# Antibody substitutions against a Crocosphaera phytochrome domain protein

The target is a phytochrome chromophore attachment site domain-containing protein from Crocosphaera.

Target sequence: MGRFAELIQQNNNSKKLMQFAIKELQQVLKVDRVAIYRFASDWSGKFIIESVAANWPKLVGTELSQVKDSAIQETQGGRYLRRESLQVNDIYQTQENDLPLSLLEQSQTKAYLLVPIFNGEKLWGLLGIFQNDRPRQW

Starting antibody Fv, numbered sequentially along each chain: VH: QVQLQQSGDDLVKPGASVKLSCKASGYTFTIHQMDWIKQRPGQGLEWIGRINPVNGAAYYNEIFKGKATLTVDISSSTAYIQLSSLSSEDSAVYFCAREDRKIDDLAYWGQGTSVTVSS VL: DIQMTQSPASLSASVGETVTITCRTSGDIENYLAWYQQKQGKSPQLLVYNANKLVDGVPSRFSGSGSVTQYTLKISSLQPEDFGNYYCQHQSSNATTFGGGTKVEIK

The two are predicted to dock like this:
């Protein structure tokens, strides 16, 4: 996890390298989706790159890619400014959802992990790792 | 209320095909996968496959590949199973079933459709 | 793939007796195991999920237990409406497996 986040940081300006990295991570972790989430200046965000198994809904290239009214936007970067990650083993058994429940349900997500991506000292975005078929221990 | 209403029973000839339906109501059709289960008379439950209505992608039990084809029609909130090259072994009750997102297991079942293959 | 062995295949019991049904799995399924009841001519009904959690409305005489590779459904104080078939079930990302079933008959 930490090593892959570092790889993404080194290659954050190359879409082709980021796509390759998240595809490899998806295969290694055997998860349903790996995606890169880019913060806007108002702390809303957009999924800009993803690797997702064919049987699950896409985020990138759909209306689901743009995320607003998240807990991250309300806290203006929240825990991720402190370089903390969020592990959600079951979206229905947690008090700490940082993504909107409607997005999680429409993407058919049941568990997820969010890891901050920094460009130097500046929080650039998140690496998102998602499981859809069942809850998961991260 | 979640309801899965299956099509009426069929009597079919060997070698033919049949298409069974499962009309869903009471929920957003595209956010839940749909399973199909076969039960021969006096036999246990046998999983056929699962389809995701959002994009039509399906997984099949290996023994049903080539026998069963799962499809959906999003506009009518209906799932279908087509059974091909029917033989007496295909005479069974066919169920559709849907998981509950919090439970994860098959909480909602259709009433079943009986298919009888007769020579 | 996970293989499921359910036992016994059938049993006979009287009203008021306690019975147990066992499901063994070929690998650790992390308590992702369900139990279903099916009465003659009806659709299966989910009784227990996550090995030991009762679905709302299921009588408390039903209980599930077990872990890792061995799971048990217990029916305490059998009632006339409890006779029928019982199935365990596990699902993974791309497959679902039912146990072979247990027929519970009146003695």
């Amino acid at each position: 996890m930490g090593r892959f986040a570092e790889l993404i940081q080194q290659n954050n300006n190359s879409k082709k390298l980021m796509q390759f990295a998240i595809k490899e991570l998806q295969q290694v972790l055997k998860v349903d989706r790996v995606a890169i989430y880019r913060f806007a200046s108002d702390w809303s965000g957009k999924f800009i790159i993803e690797s997702v198994a064919a049987n699950w809904p896409k985020l990138v290239g759909t209306e689901l890619s743009q995320v607003k009214d998240s807990a991250i936007q309300e806290t203006q970067g929240g825990r991720y400014l402190r370089r903390e990650s969020l592990q959600v083993n079951d979206i229905y058994q947690t008090q700490e959802n940082d993504l909107p429940l409607s997005l999680l349900e429409q993407s058919q997500t049941k568990a997820y992990l969010l890891v901050p991506i920094f460009n130097g000292e500046k929080l650039w975005g998140l690496l998102g790792i998602f499981q859809n078929d069942r809850p998961r221990q991260w | 209320q979640v309801q899965l209403q299956q099509s009426g029973d069929d009597l079919v000839k060997p070698g033919a095909s049949v298409k069974l339906s499962c009309k869903a109501s009471g929920y957003t059709f595209t956010i839940h996968q749909m399973d199909w289960i076969k039960q021969r008379p006096g036999q246990g439950l046998e999983w056929i496959g699962r389809i995701n209505p959002v994009n039509g992608a399906a997984y099949y039990n290996e023994i049903f590949k080539g026998k069963a084809t799962l499809t959906v029609d999003i506009s009518s909130s209906t799932a279908y199973i087509q059974l091909s090259s029917l033989s007496s072994e295909d005479s069974a009750v066919y169920f559709c079933a849907r998981e509950d997102r919090k439970i994860d297991d098959l909480a909602y079942w259709g009433q079943g459709t009986s298919v009888t293959v007769s020579s | 793939d996970i293989q499921m062995t359910q036992s016994p295949a059938s049993l006979s019991a009287s009203v008021g007796e306690t019975v147990t049904i066992t499901c063994r799995t070929s690998g650790d399924i992390e308590n992702y195991l369900a139990w279903y009841q099916q009465k003659q001519g009806k659709s299966p009904q989910l009784l227990v999920y996550n090995a030991n959690k009762l679905v709302d409305g299921v009588p408390s005489r039903f209980s599930g237990s077990g872990s890792v590779t061995q799971y048990t459904l217990k029916i305490s104080s059998l009632q006339p409406e409890d006779f029928g078939n019982y199935y365990c079930q596990h699902q993974s990302s791309n497959a679902t497996t039912f146990g072979g079933g247990t027929k519970v008959e009146i003695k």

Every structure and binding effect described here was computed rather than measured.

## Round 1: Light-chain Gln91 to Lys

Light-chain Gln91, in CDR-L3, had no steady contact with the target. With Lys in its place, the binder was predicted to grip the target better, and this became the running best. The lysine lay near target Lys110, a like charge that would normally repel it, so the contacts did not explain the gain.

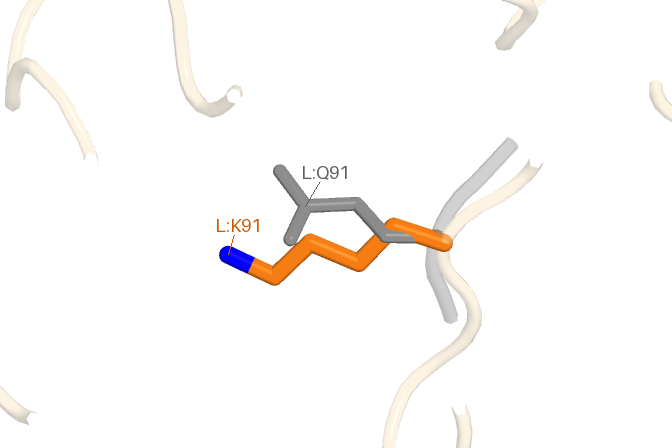
Light-chain Gln91 to Lys, with the old side chain gray and the new one orange; target residues, blue in these close-ups, are too distant to appear here. In every panel, a dashed line is a polar contact in that particular model; the discussion ignores those that don't recur across predictions.

## Round 2: Heavy-chain Gln33 to Ser

Heavy-chain Gln33, in CDR-H1, rested against target Trp56. The computed binding for Ser was much weaker, and Gln stayed. Serine made no lasting target contact, probably because it was too short to reach the indole ring.

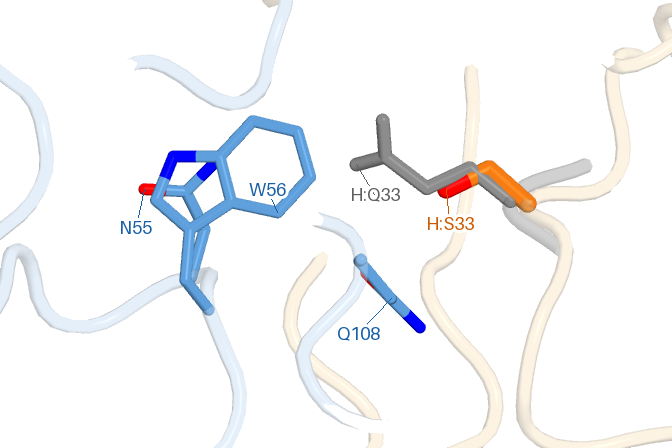
Heavy-chain Gln33 to Ser, with target Asn55, Trp56 and Gln108.

## Round 3: Light-chain Tyr32 to Asn

Light-chain Tyr32, in CDR-L1, lay against target Arg134. The Asn variant was predicted to bind more loosely than the running best and was dropped. Asparagine only grazed Arg134. An aromatic ring offers arginine a broad, electron-rich face, which a small amide probably could not replace.

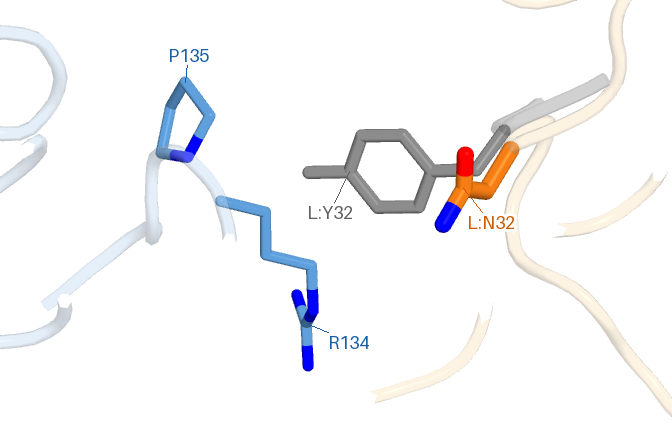
Light-chain Tyr32 to Asn, with target Arg134 and Pro135.

## Round 4: Heavy-chain Arg101 to Gln

Heavy-chain Arg101, in CDR-H3, hydrogen-bonded to target Tyr92 and pressed against both that residue and Glu105. The Gln variant's predicted affinity decreased, so Arg remained. Glutamine kept both interactions with Tyr92 but no longer reached Glu105. Losing a long, positive side chain beside that acidic helix residue may have been the cost in this setting.

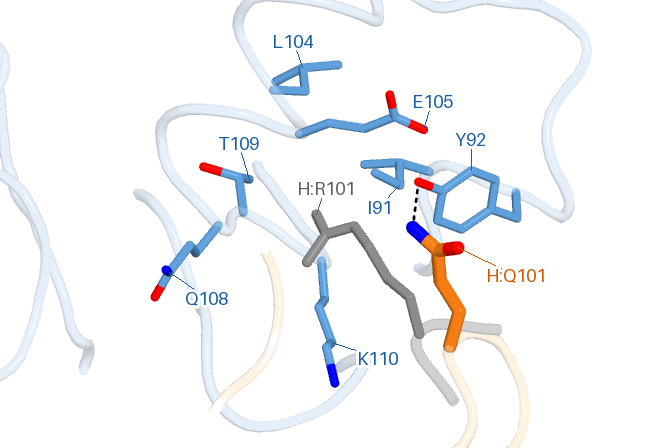
Heavy-chain Arg101 to Gln, with target residues including Tyr92, Glu105 and Lys110.

## Round 5: Heavy-chain Asn52 to Tyr

Heavy-chain Asn52, in CDR-H2, hydrogen-bonded to target Gln108 and to the backbone of target Asn55. With Tyr, the binder was predicted to hold the target far worse, and the substitution was discarded. No reliable binding pose emerged, so new contacts could not be assigned. A bulky ring probably could not reproduce the compact amide's link between two target loops.

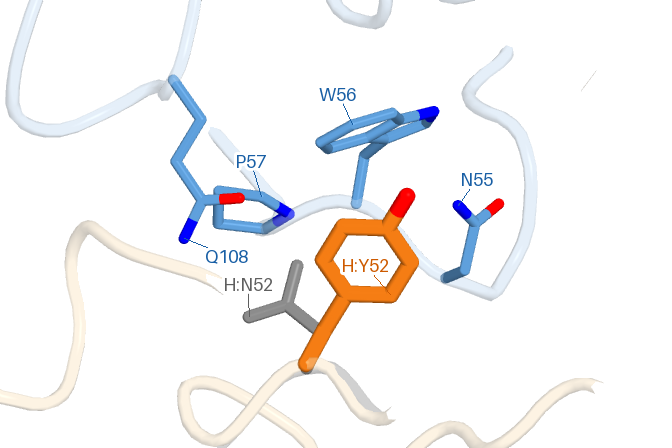
Heavy-chain Asn52 to Tyr, laid onto the earlier design's pose, with target Asn55, Trp56, Pro57 and Gln108.

## Round 6: Heavy-chain Val54 to Leu

Heavy-chain Val54, also in CDR-H2, made a nonpolar contact with target Pro57. Much weaker binding was computed for Leu, and Val was retained. The complex could not be modelled with confidence. Since leucine is also hydrophobic, its greater length or different branching was the likelier problem.

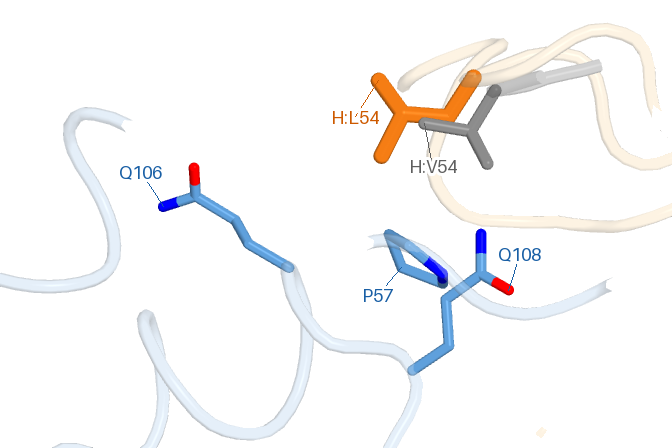
Heavy-chain Val54 to Leu, with target Pro57, Gln106 and Gln108.

## Round 7: Heavy-chain Asn52 to Ala and Tyr59 to Asn

Heavy-chain Asn52 linked target Asn55 and Gln108, while heavy-chain Tyr59, in the same CDR, leaned on target Asn55 and hydrogen-bonded to it. The double variant was predicted to be far looser than the running best and was set aside.

Ala52 only brushed target Pro57, and Asn59 touched target Asn55 without a hydrogen bond. Heavy-chain Thr30 lost its backbone hydrogen bond to target Gln108, and heavy-chain Arg101 shifted from target Glu105 to the like-charged Lys110. The polar network had apparently unravelled, though the blame could not be divided between the substitutions.

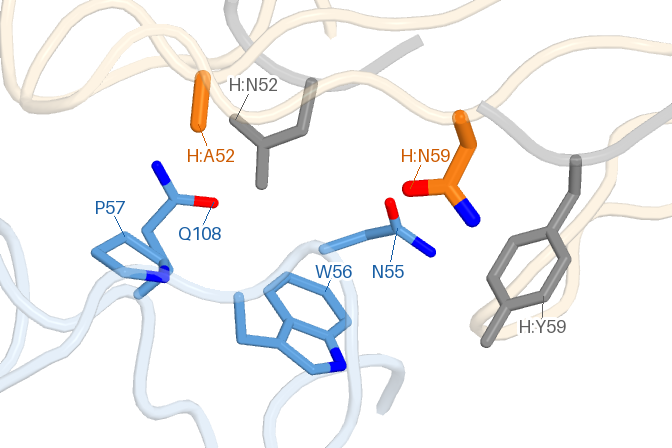
Heavy-chain Asn52 to Ala and Tyr59 to Asn, with target Asn55, Trp56, Pro57 and Gln108.

## Round 8: Heavy-chain Asn52 to Met and Val54 to Phe

These substitutions replaced heavy-chain Asn52, the partner of target Asn55 and Gln108, and heavy-chain Val54, which sat on target Pro57. The variant's predicted affinity fell sharply, and neither was kept. No trustworthy pose was found. Lost hydrogen bonds, added bulk or both could have been responsible, consistent with the earlier rounds at these positions.

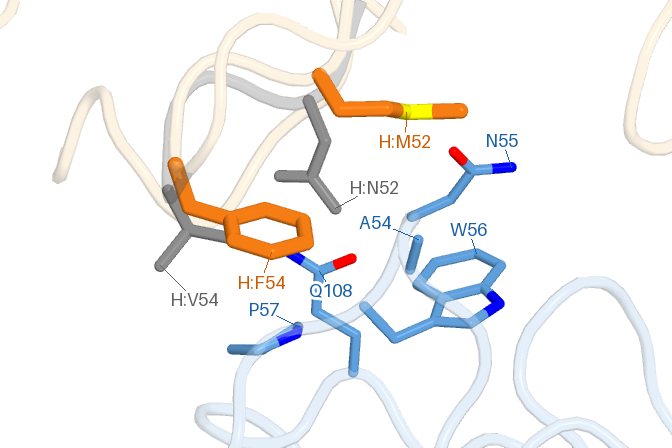
Heavy-chain Asn52 to Met and Val54 to Phe, with target Ala54, Asn55, Trp56, Pro57 and Gln108.

## Round 9: Heavy-chain Ile31 to Tyr

Heavy-chain Ile31, in CDR-H1, lightly touched target Glu105, Gln106 and Gln108. With Tyr, the binder's modelled grip was worse, so Ile stayed. The ring settled against Gln106, but heavy-chain Arg101 lost its hydrogen bond to target Tyr92. The larger residue may have gained its contact by disturbing the neighboring CDR.

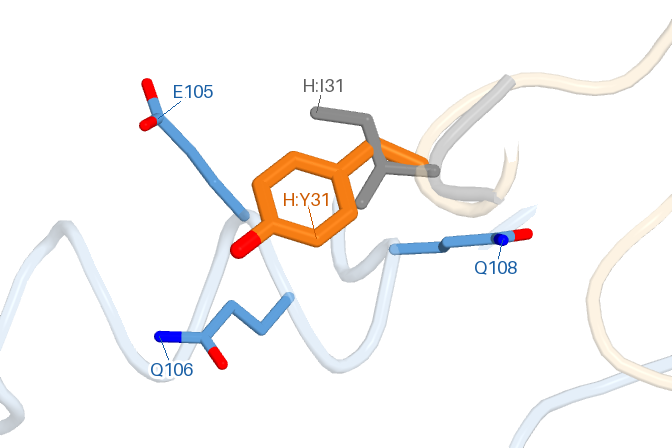
Heavy-chain Ile31 to Tyr, with target Glu105, Gln106 and Gln108.

## Round 10: Heavy-chain Ile31 to Leu and Glu99 to Val

Heavy-chain Ile31 skimmed target Glu105, Gln106 and Gln108, while heavy-chain Glu99, in CDR-H3, formed a salt bridge with Lys110 on a target strand. Computed binding for the pair was far weaker, and both were dropped. The pose was too uncertain to interpret. Removing the lysine's charge partner was a plausible cause, but neither substitution was tested alone.

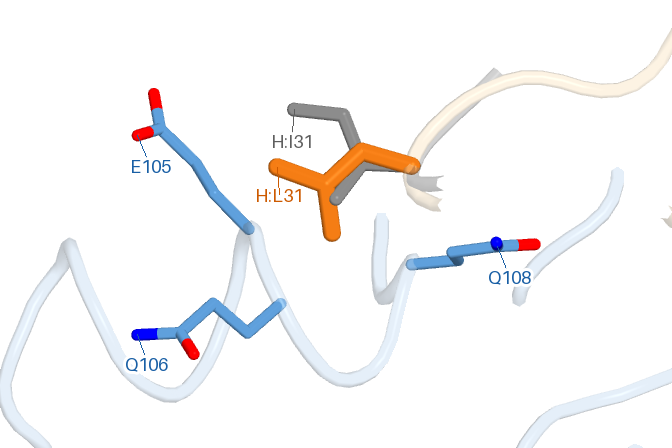
Heavy-chain Ile31 to Leu, laid onto the earlier design's pose, with target Glu105, Gln106 and Gln108.

## Round 11: Heavy-chain Asp104 to Asn

Heavy-chain Asp104, in CDR-H3, lay against target Lys110 and formed another salt bridge with it. The Asn variant was predicted to bind more tightly than the running best and took its place.

Asparagine stayed against Lys110, hydrogen-bonded to it and added contact with target Pro135. A neutral amide costs less to remove from water than a carboxylate. With heavy-chain Glu99 available to balance the lysine, a second negative charge may have been unnecessary.

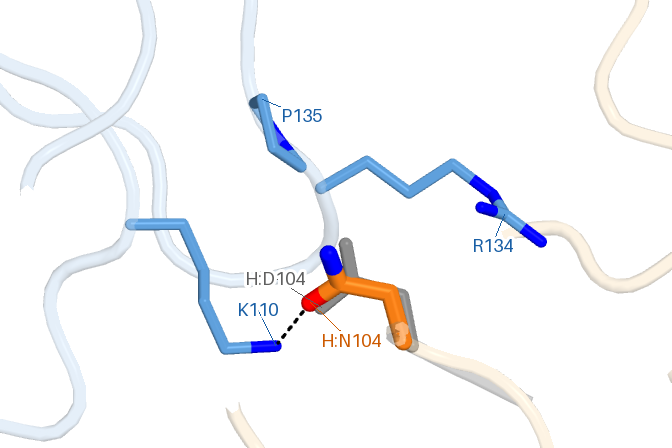
Heavy-chain Asp104 to Asn, with target Lys110, Arg134 and Pro135.

## Round 12: Heavy-chain Lys102 to Leu

Heavy-chain Lys102, in CDR-H3, rested on target Tyr92. The Leu variant's predicted affinity decreased, and Lys was kept. Leucine still touched Tyr92, and heavy-chain Asn104 gained a backbone hydrogen bond to target Arg134, but heavy-chain Arg101 lost its close contact with target Glu105. The branched side chain may have shifted the loop, though these mixed changes gave no clear explanation.

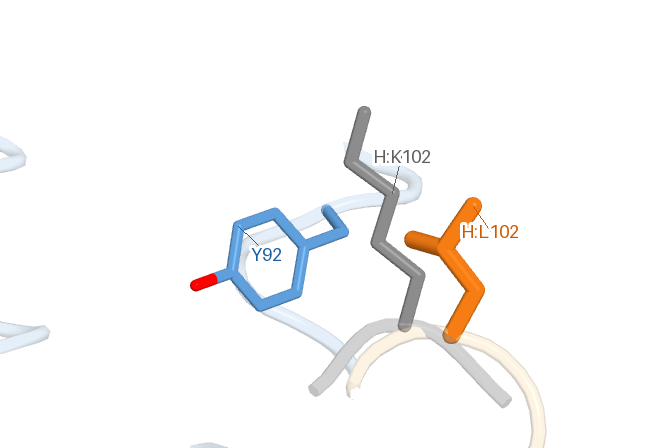
Heavy-chain Lys102 to Leu, with target Tyr92.

## Round 13: Heavy-chain Tyr59 to Arg

Heavy-chain Tyr59 lay against target Asn55 and hydrogen-bonded to it. With Arg, the binder was predicted to grip about as well, and the running best was unchanged. Arginine made no persistent target contact, suggesting that the tyrosine's interactions contributed little. This made the loss of heavy-chain Asn52 the likelier, though unproven, cause of the drop in round 7.

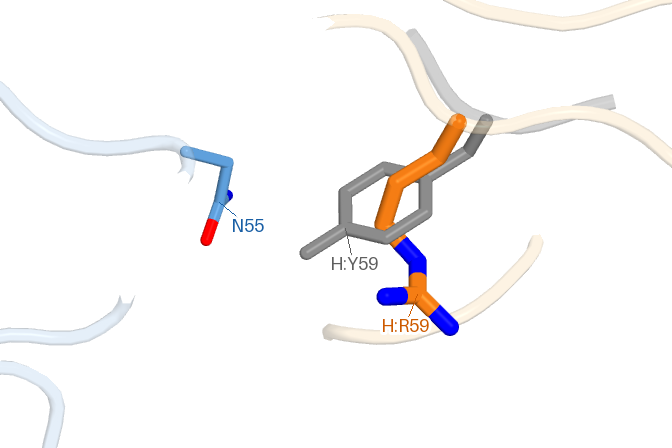
Heavy-chain Tyr59 to Arg, with target Asn55.

## Round 14: Heavy-chain Ala57 to Tyr and Arg101 to Gln

Heavy-chain Ala57, in CDR-H2, touched target Asn55. Heavy-chain Arg101 contacted target Tyr92 and Glu105, now forming a salt bridge with the latter. Tighter binding was computed for the pair, and both substitutions entered the running best.

Tyr57 covered target Ala54 as well as Asn55, while Gln101 kept only the contact with Tyr92. Heavy-chain Asn104 gained a backbone hydrogen bond to target Arg134, and light-chain Tyr32 lost one to the backbone of target Pro135. Since Gln101 alone had fared worse in round 4, the tyrosine's broader coverage may have outweighed that cost. However, Tyr57 was never tested alone, and Asn104 had been introduced in between.

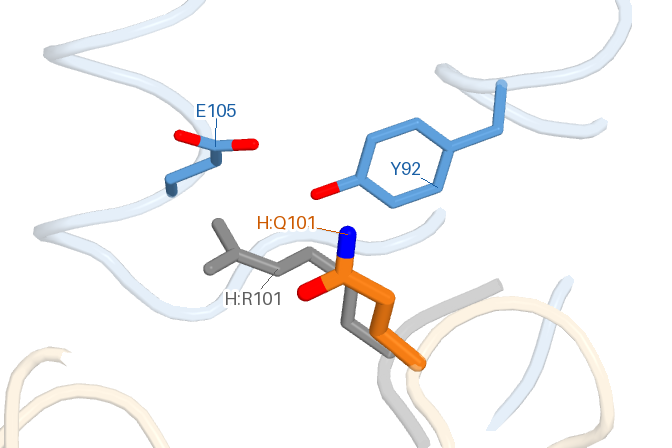
Heavy-chain Arg101 to Gln, with target Tyr92 and Glu105.

## Round 15: Heavy-chain Gln33 to Phe

Heavy-chain Gln33 still sat against target Trp56. The Phe variant was predicted to be much looser than the running best and was discarded.

Phenylalanine kept the Trp56 contact, and heavy-chain Ile31 gained a backbone hydrogen bond to target Gln108. Yet target Arg134 lost both its hydrogen bond to the heavy-chain Asn104 backbone and its salt bridge with heavy-chain Asp105. The ring may have altered how the antibody was seated. Together with the serine result, this suggested a need for glutamine's intermediate size and flexibility.

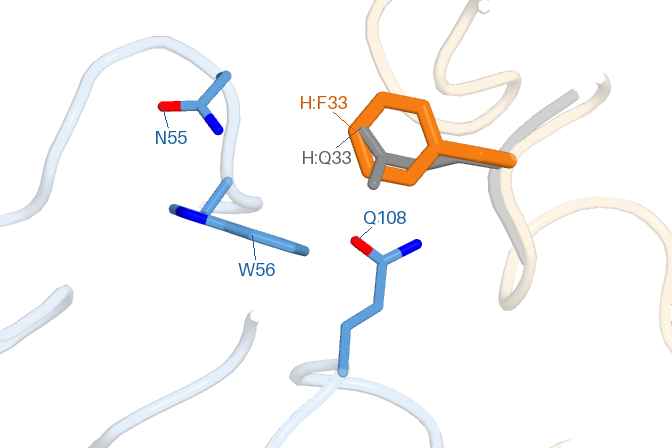
Heavy-chain Gln33 to Phe, with target Asn55, Trp56 and Gln108.

## Round 16: Light-chain Tyr32 to Trp

Light-chain Tyr32 continued to rest on target Arg134. The Trp variant's predicted affinity was essentially maintained, and Tyr stayed. The indole touched both Arg134 and Pro135, but heavy-chain Asp105 lost its salt bridge to Arg134, so gain and loss may have cancelled. Either aromatic residue appeared to suit a position where asparagine had fallen short.

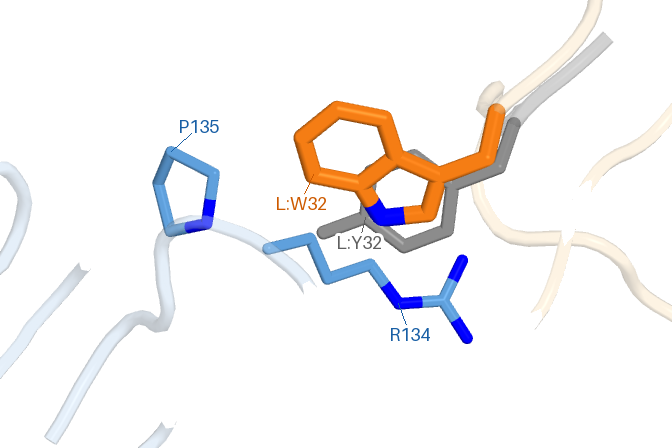
Light-chain Tyr32 to Trp, with target Arg134 and Pro135.

## Round 17: Heavy-chain Gln101 to Trp

Heavy-chain Gln101 lay against target Tyr92. With Trp, the binder was predicted to grip worse, and Gln was retained. Tryptophan also touched Tyr92 and gained no new partner. The contacts did not explain the decline, though a rigid ring may fit here less well than flexible, polar Arg or Gln.

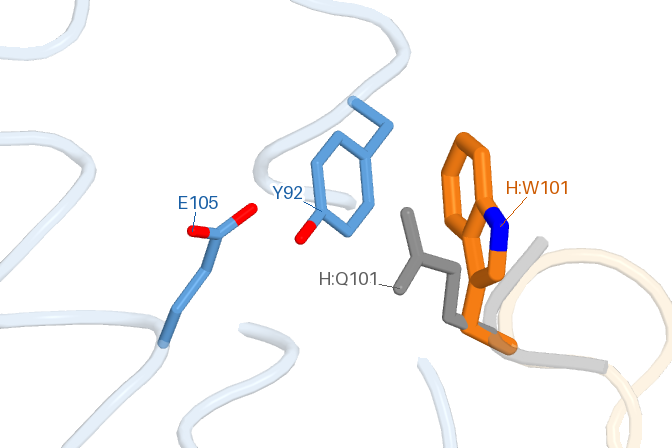
Heavy-chain Gln101 to Trp, with target Tyr92 and Glu105.

## The best design and what the target favors

The best design came from round 14 and carried light-chain Gln91 to Lys with heavy-chain Ala57 to Tyr, Arg101 to Gln and Asp104 to Asn. It had a confidently modelled interface and was predicted to bind far better than the starting antibody.

Final sequence: VH: QVQLQQSGDDLVKPGASVKLSCKASGYTFTIHQMDWIKQRPGQGLEWIGRINPVNGYAYYNEIFKGKATLTVDISSSTAYIQLSSLSSEDSAVYFCAREDQKINDLAYWGQGTSVTVSS VL: DIQMTQSPASLSASVGETVTITCRTSGDIENYLAWYQQKQGKSPQLLVYNANKLVDGVPSRFSGSGSVTQYTLKISSLQPEDFGNYYCQHKSSNATTFGGGTKVEIK

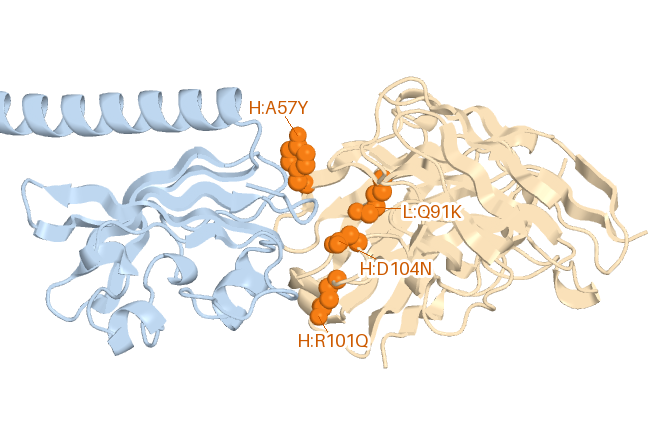
The final complex, with the target pale blue, the binder pale orange and the side chains that differ from the start as orange spheres.

Around the target's Ala54 to Pro57 loop and Gln108, the predictions favored a close fit: heavy-chain Gln33 against Trp56, the small amide of heavy-chain Asn52 bridging Asn55 and Gln108, and compact heavy-chain Val54 on Pro57. Every variant that altered one of these three was predicted to bind far worse. There was room for an aromatic ring at heavy-chain position 57, while position 59 tolerated Arg.

At target Lys110, the favored arrangement was one acidic partner, heavy-chain Glu99, beside a neutral hydrogen-bonding one, Asn104. Target Arg134 was best served by an aromatic residue at light-chain position 32, and also formed a salt bridge with heavy-chain Asp105. Light-chain Lys91 was favored too. It ended with a backbone hydrogen bond to Arg134 despite their like charges, though its benefit remained unexplained.

Beside target Tyr92, the predictions favored long, flexible, polar side chains at heavy-chain positions 101 and 102. They argued against Trp and Leu at those respective positions, against added bulk at heavy-chain positions 31, 33, 52 and 54, and against shortening heavy-chain Gln33 or light-chain Tyr32.